# Substitutions in an antibody against Hfq

The target is the Bacillus RNA-binding protein Hfq: MRITRQNSQDEYYEQLKQKKENVIIIFKNGFRISGQVIGIDRFTVLLMVNGKQQLIYKNAISTLTTY

The starting Fv has heavy (HC) and light (LC) chains, each numbered sequentially: VH: QVQLVQSGAEVKKPGSSVKVSCKASGGSFRIHYAGWVRQAPGQGLEWVGSVLPIEDLTNYARKFQGRVTITADKSSNIAYMELTSLRFEDTAVYYCARDLFDPKAPKPYGPGATLEVWGQGTTVTVSS VL: QSALTQPPSASGSPGQSVTISCTGTYNDIGGSDYVSWYQQHAGKVPKLMIFEVSKRPSGVPDRFSGSKSGNTASLTVSGLQAEDEADYYCSSFDLSTLHLVFGGGTKLTVL

Structure prediction before any mutation:
Amino acid sequence: MRITRQNSQDEYYEQLKQKKENVIIIFKNGFRISGQVIGIDRFTVLLMVNGKQQLIYKNAISTLTTY
Amino acid sequence: QVQLVQSGAEVKKPGSSVKVSCKASGGSFRIHYAGWVRQAPGQGLEWVGSVLPIEDLTNYARKFQGRVTITADKSSNIAYMELTSLRFEDTAVYYCARDLFDPKAPKPYGPGATLEVWGQGTTVTVSS
Amino acid sequence: QSALTQPPSASGSPGQSVTISCTGTYNDIGGSDYVSWYQQHAGKVPKLMIFEVSKRPSGVPDRFSGSKSGNTASLTVSGLQAEDEADYYCSSFDLSTLHLVFGGGTKLTVL
């Protein structure tokens, strides 16, 4: 596997999706959301939140962590 | 089941500083806002500020900007509020509180607006 | 910056209902879903009674209800009991400052 700094972010998101990990996303404005990563593209993360999908733009994210 | 225990009462002179601690047990502040609210004798509740420890993200009420510093330790189990240049008007009970955020709730989304768990309060008396 | 406006007092007889208002602006009440209500008995710490306008934490009886209309939130206490005598504070999250704000408080007396 070839890893660059940007590709390392993409790999982390893909691992979370494959493992169906629950995450907490902290937005730049201080809001928090919890859910499971189910989709990723260049600009977005698709989060499953209690049976509903939430599309999140990566540039709105301050921190993403597991819990 | 989370409990917040604050440091003991303080008597301070005008112009000095006070640092109040707030220890969480049965949980932490890691992903929860630790908020500080004061209540002067016979008065209402007044928000001082908050910290989200995982980000060290602080918000301070305009009235306290420049005089207050709110922090948490590395473990996110203890929050602190330090207030400097104390005045007689700063005499109050200072409460810490942990906000409501449950990742497993039906709507696990929020900005730290709801103070669910409260400490017992710390009386700070500013007297000459 | 501005405190939310509550009446300084309210009263009712046992078994009756009382409603306490909390008036602000669009930025803190009208456009915000983060209205909370706190009960404080004399000499005690505040207790969360209502959050997100109308939701009750576990253990809070359903005779406590919340609502809002325009820039005014309301707490209704039905079936008044003597232990409901306390101070009640509203709070909300001001969307323009990202700060929490409190109302001035309402002393509820059970007659």

All structures and binding effects here are computed rather than measured, and may be mistaken.

## HC D99S/P111A

Problem: HC D99 forms a salt bridge with target R32, and HC P111 rests against target F31. What happens with serine and alanine in their places?

Solution: The design is predicted to bind far more weakly, and the starting sequence remains the parent. No reliable complex emerges. Losing the charge pair is a plausible cause, though the proline may matter too.

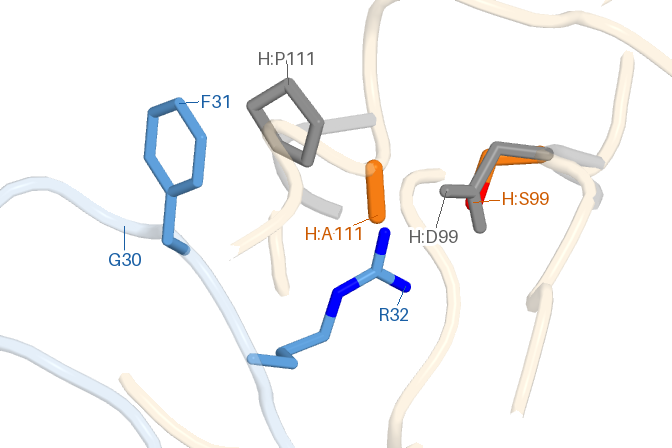
HC D99S/P111A overlaid on the parent pose near target G30, F31 and R32, with old side chains gray, new ones orange and target residues blue. Each close-up shows one of several predicted models, with close polar atoms joined by dashes; the description keeps to bonds found in a majority of the models.

## HC P106G/P108V

Problem: The HC P106 backbone hydrogen-bonds to target N50, while HC P108 pairs backbones with target S34 and touches S34 and V49. What follows from replacing both prolines?

Solution: Binding is predicted to strengthen, and this becomes the parent sequence. The HC G106 backbone bonds to target S34 and N50, HC V108 lies against target I33, and HC Y109 gains a backbone pairing with target R32. The loop seems to settle differently along the target strand, though neither substitution can be credited alone.

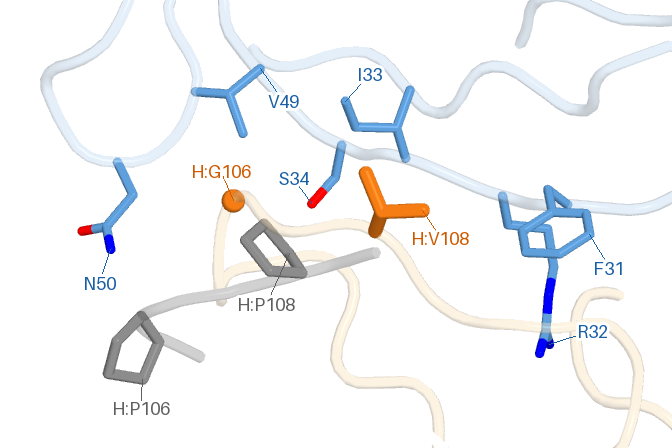
HC P106G/P108V, with the old binder overlaid on the new pose, beside target I33, S34, V49 and N50.

## HC G106V/Y109R

Problem: HC G106 holds target S34 and N50 through its backbone, as HC Y109 holds target R32. Do their side chains matter?

Solution: This design scores below the parent sequence. HC R109 keeps the backbone pairing, but HC V106 trades its hydrogen bonds for contact with target V49, which may be a poor exchange.

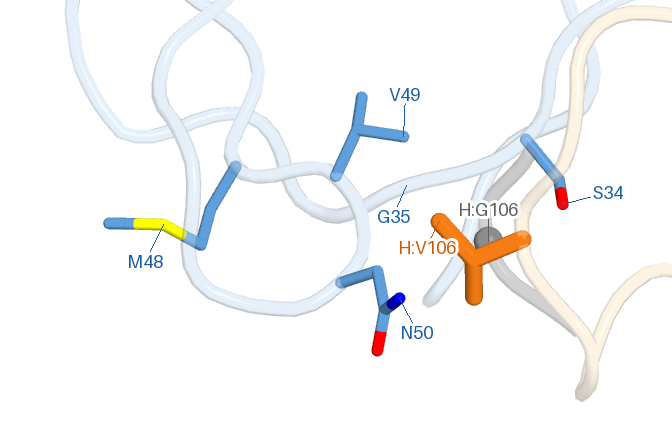
HC G106V beside target S34, V49 and N50.

## HC F101Y/G110P

Problem: HC F101 lies against target I24 and R32, and the HC G110 backbone bonds to that arginine. What do an added hydroxyl and a proline ring do?

Solution: Together they are predicted to be beneficial, and both are carried forward. HC Y101 keeps its packing and hydrogen-bonds to the side chain and backbone of target S34. HC P110 retains its bond and adds contact with target F31. Either addition could explain the gain.

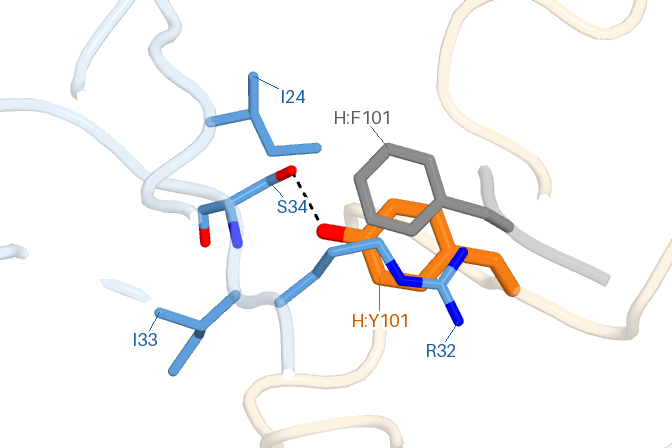
HC F101Y beside target I24, R32 and S34.

## HC I54E/D99L

Problem: HC I54 touches target T65 and Y67, and HC D99 pairs with target R32. What if the first becomes acidic and the second nonpolar?

Solution: A much weaker binder is expected, so the parent sequence stays. Its placement is uncertain, but leucine cannot form the salt bridge, and glutamate may be costly to bury.

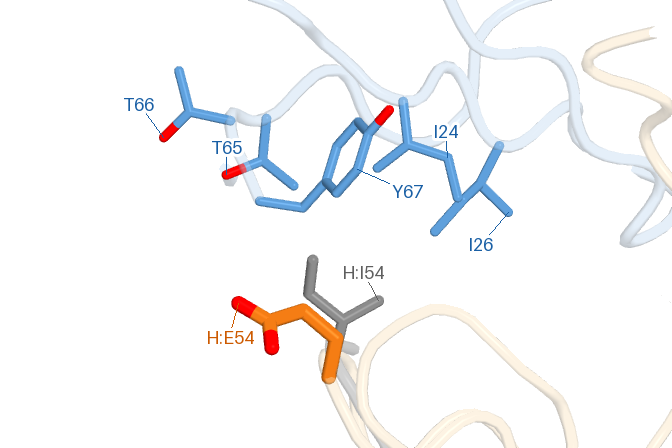
HC I54E overlaid on the parent pose near target I26, T65 and Y67.

## HC P103S/P110V

Problem: HC P103 only grazes target S34 and Y67, whereas HC P110 contacts target F31 and bonds to target R32. How do serine and valine compare?

Solution: They score far below the parent sequence, with no dependable binding geometry. Proline restricts the backbone, so one or both rings may help hold the loop's shape.

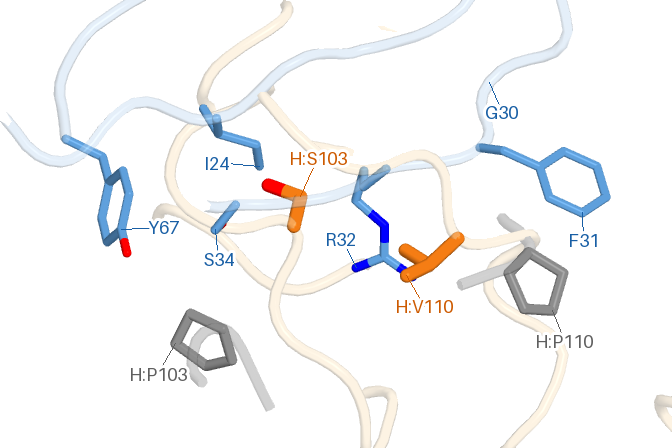
HC P103S/P110V overlaid on the parent pose near target F31, R32, S34 and Y67.

## HC L52F/D99G

Problem: HC L52 sits against target I26 and R32, the salt-bridge partner of HC D99. What comes of enlarging one side chain and deleting the other?

Solution: The pair is predicted to weaken binding greatly and is dropped. The complex cannot be placed with confidence. Every design lacking HC D99 shares this result, which implicates the salt bridge, although each carries a second substitution.

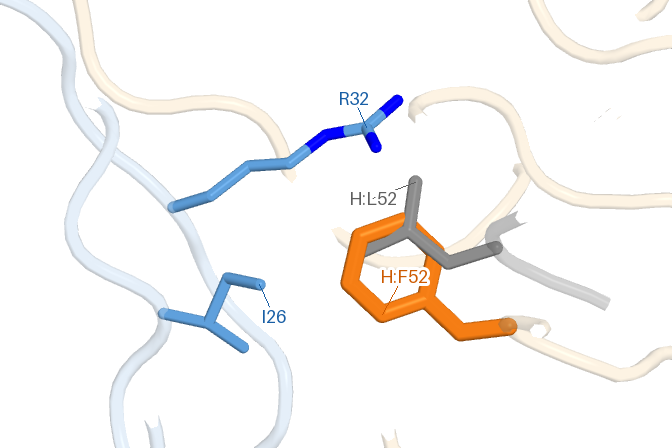
HC L52F beside target I26 and R32.

## HC I31V/P111G

Problem: HC I31 touches target I24 and Y67 and bonds through its backbone to target R32. HC P111 covers target G30 and F31. What does trimming both do?

Solution: It is predicted to be strongly deleterious. HC V31 keeps its contacts, but HC G111 hardly reaches the target, and LC Y34 loses target F31. The proline may therefore support the packing around that aromatic ring.

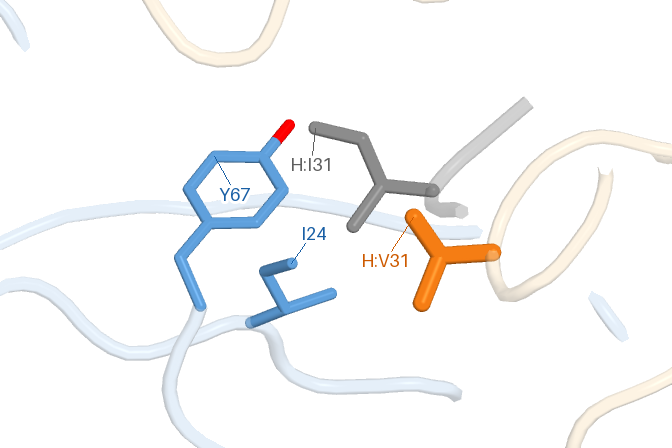
HC I31V beside target I24 and Y67.

## HC R30S/Y101H

Problem: HC R30 skims target T66 and Y67. HC Y101 contacts target I24 and R32 and bonds to target S34. How do serine and histidine fare?

Solution: The design scores far below the parent sequence. HC S30 makes no lasting contact, and HC H101 keeps the packing and the bond to the target S34 side chain but misses its backbone. Histidine's shorter reach may contribute, as may the lost arginine.

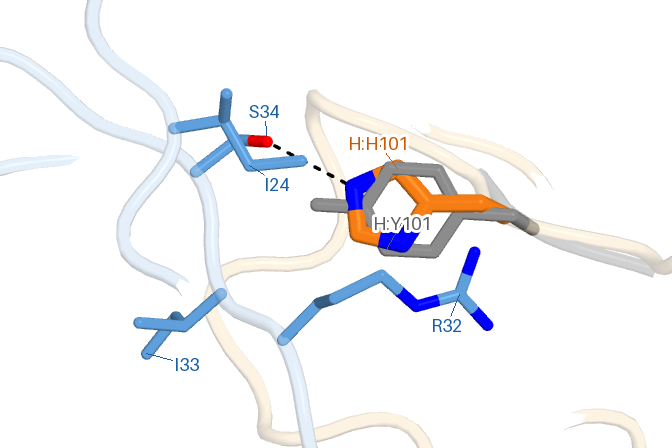
HC Y101H beside target I24, R32 and S34.

## HC E55I / LC L98R

Problem: HC E55 lies against target I26 and T63, hydrogen-bonding to the latter, and LC L98 touches target N29. What if one site loses a charge and the other gains one?

Solution: This design is predicted to bind more tightly and becomes the parent sequence. HC I55 keeps the packing without the hydrogen bond, and LC R98 still meets target N29. Isoleucine plausibly suits target I26 better than a carboxylate does, and arginine may suit its polar neighbor, but the effects are not separated.

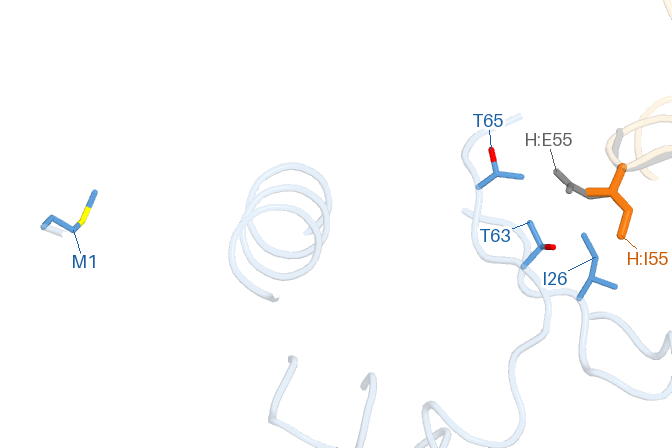
HC E55I beside target I26, T63 and T65.

## HC L57R / LC R98K

Problem: HC L57 brushes target I26 and G30, and LC R98 rests on target N29. What do arginine and lysine bring?

Solution: The pair is predicted to be neutral, and the parent sequence is retained. HC R57 bonds to the target K28 backbone and contacts target G30, while LC K98 nearly loses target N29. Gain and loss may cancel.

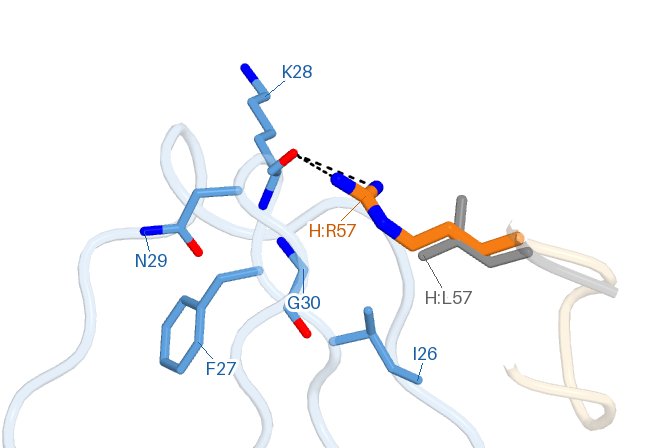
HC L57R beside target I26, K28 and G30.

## HC I54E/G106Y

Problem: HC I54 contacts target T65 and Y67, and the HC G106 backbone now bonds to target Q54. What happens with an acid and an aromatic ring here?

Solution: The design is expected to be a far weaker binder. HC E54 shifts to target I26, and HC Y106 reaches target N22, S34 and G35. Meanwhile HC I31, L52 and Y101 lose interactions with target I24, R32 and S34, respectively, suggesting that the new contacts displace more valuable ones.

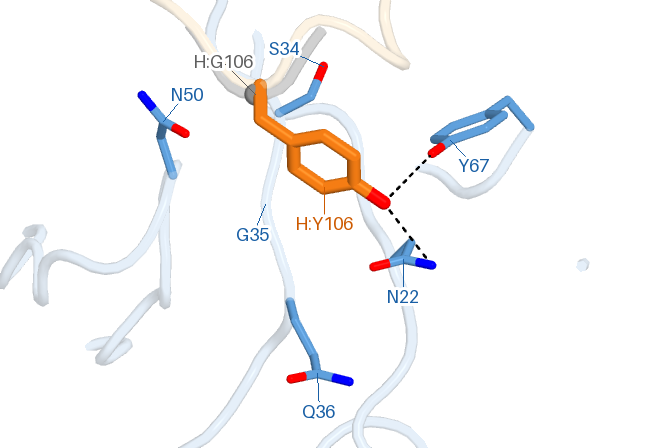
HC G106Y, with the old binder overlaid on the new pose, beside target N22, S34 and G35.

## HC I31V/G106A

Problem: HC I31 meets target I24, R32 and Y67, and HC G106 bonds to target Q54. Does a single carbon at each site make a difference?

Solution: The substitutions are predicted to weaken binding. HC V31 keeps the same partners, while HC A106 exchanges its bond for contact with target V49 and K52. Valine may fill its site less well, but the contacts do not settle the cause.

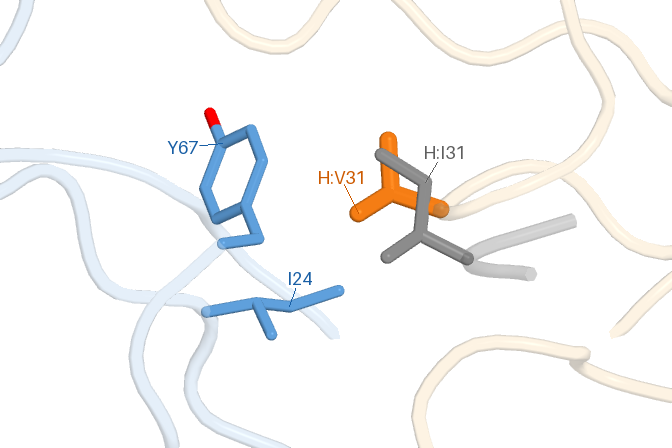
HC I31V beside target I24 and Y67.

## HC L100D/P110K

Problem: HC L100 lightly contacts target R32, while HC P110 bonds to it and leans on target F31. How are charged residues received here?

Solution: They are predicted to be strongly deleterious. HC D100 finds no stable partner. HC K110 preserves the proline's contacts, yet LC Y34 loses target F31, perhaps because the loop is less well organized around it.

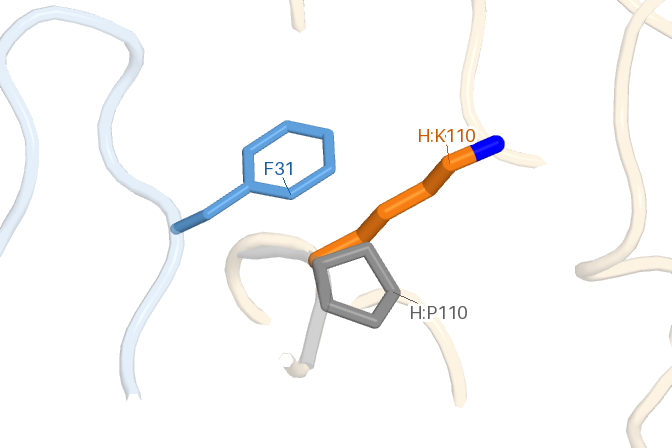
HC P110K beside target F31.

## HC K104N/G106P

Problem: HC K104 grazes target V49 and N50, and HC G106 bonds to target Q54. What does asparagine do alongside a restored proline?

Solution: The design scores about level with the parent sequence, which is kept. HC N104 stays peripheral, and HC P106 contacts target V49 and K52 instead of Q54. Neither glycine's flexibility nor its hydrogen bond appears essential.

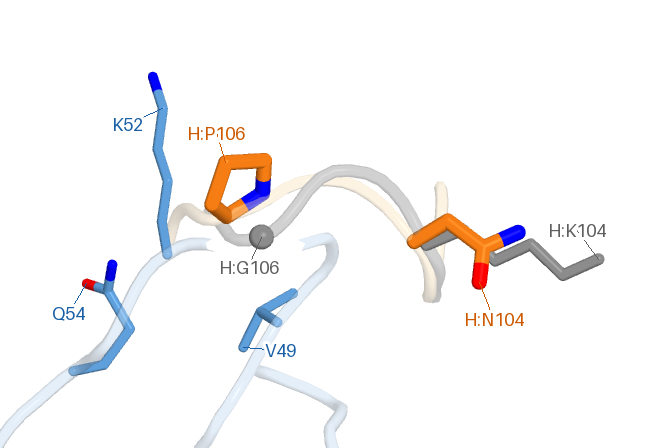
HC K104N/G106P beside target V49, K52 and Q54.

## HC K104R/Y109P

Problem: HC K104 lies at the edge of target V49 and N50, and HC Y109 pairs backbones with target R32. What do arginine and proline change?

Solution: This design is predicted to bind much more weakly. HC R104 remains marginal. HC P109 touches target F31 and still bonds to target R32, but the backbone pairing disappears, as does the bond from HC Y33 to target G30. Proline's lack of an amide hydrogen may upset the alignment.

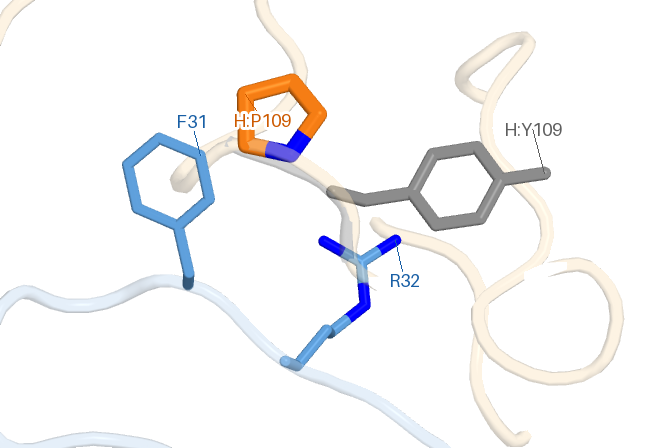
HC Y109P beside target F31 and R32.

## HC L52K/Y101K

Problem: HC L52 contacts target I26 and R32, and HC Y101 engages target I24, R32 and S34. What if both become lysine?

Solution: The result scores far below the parent sequence, without a trustworthy bound structure. Positive charges probably fit poorly beside an arginine flanked by isoleucines.

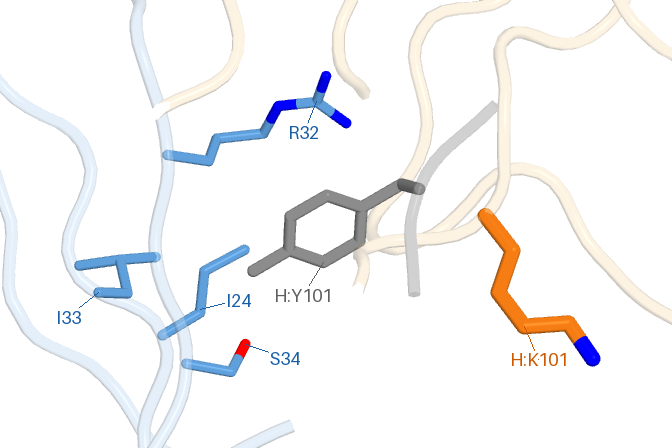
HC Y101K overlaid on the parent pose near target I24, R32 and S34.

## HC P103A/G106T

Problem: HC P103 skims target S34, V49 and Y67, and HC G106 bonds to target Q54. Where do alanine and threonine leave the design?

Solution: They are predicted to weaken binding greatly. HC A103 meets target Y67 and HC T106 meets target N50, but HC L52 loses target I26 and R32, and HC Y33 loses its bond to target G30. A reshaped loop may shift the whole antibody.

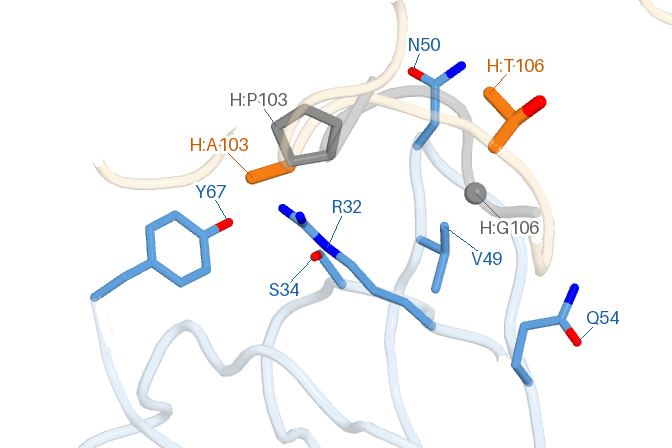
HC P103A/G106T beside target S34, N50, Q54 and Y67.

## What Hfq asks of a binder

The best design carries HC E55I/F101Y/P106G/P108V/G110P and LC L98R, and is predicted to bind far more tightly than the start: VH: QVQLVQSGAEVKKPGSSVKVSCKASGGSFRIHYAGWVRQAPGQGLEWVGSVLPIIDLTNYARKFQGRVTITADKSSNIAYMELTSLRFEDTAVYYCARDLYDPKAGKVYPPGATLEVWGQGTTVTVSS VL: QSALTQPPSASGSPGQSVTISCTGTYNDIGGSDYVSWYQQHAGKVPKLMIFEVSKRPSGVPDRFSGSKSGNTASLTVSGLQAEDEADYYCSSFDLSTRHLVFGGGTKLTVL

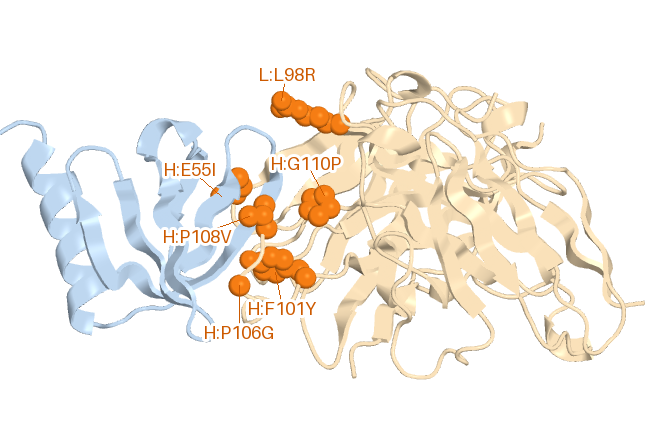
The whole complex, with Hfq pale blue, the antibody pale orange and side chains that differ from the start as orange spheres.

The predictions favor an interface built around target R32 and F31. The arginine takes a salt bridge from HC D99, packing from HC Y33, L52 and Y101, and hydrogen bonds from the backbones of HC I31, Y109 and P110. The phenylalanine takes nonpolar and aromatic neighbors: HC V108, P110 and P111, and LC Y34 and F93.

Around this center, they favor isoleucines at HC 31, 54 and 55, covering target I24, I26, T63, T65 and Y67, and a tyrosine at HC 101 that reaches target S34. HC 106 accepts glycine or, alongside HC N104, proline.

Because substitutions come in pairs, individual assignments remain inferences. Still, the predictions argue against removing HC D99, placing lysines beside target R32, making HC 54 acidic, putting proline at HC 109, or replacing the prolines at HC 103, 110 and 111. New contacts at the rim do not appear to repay losses at the center.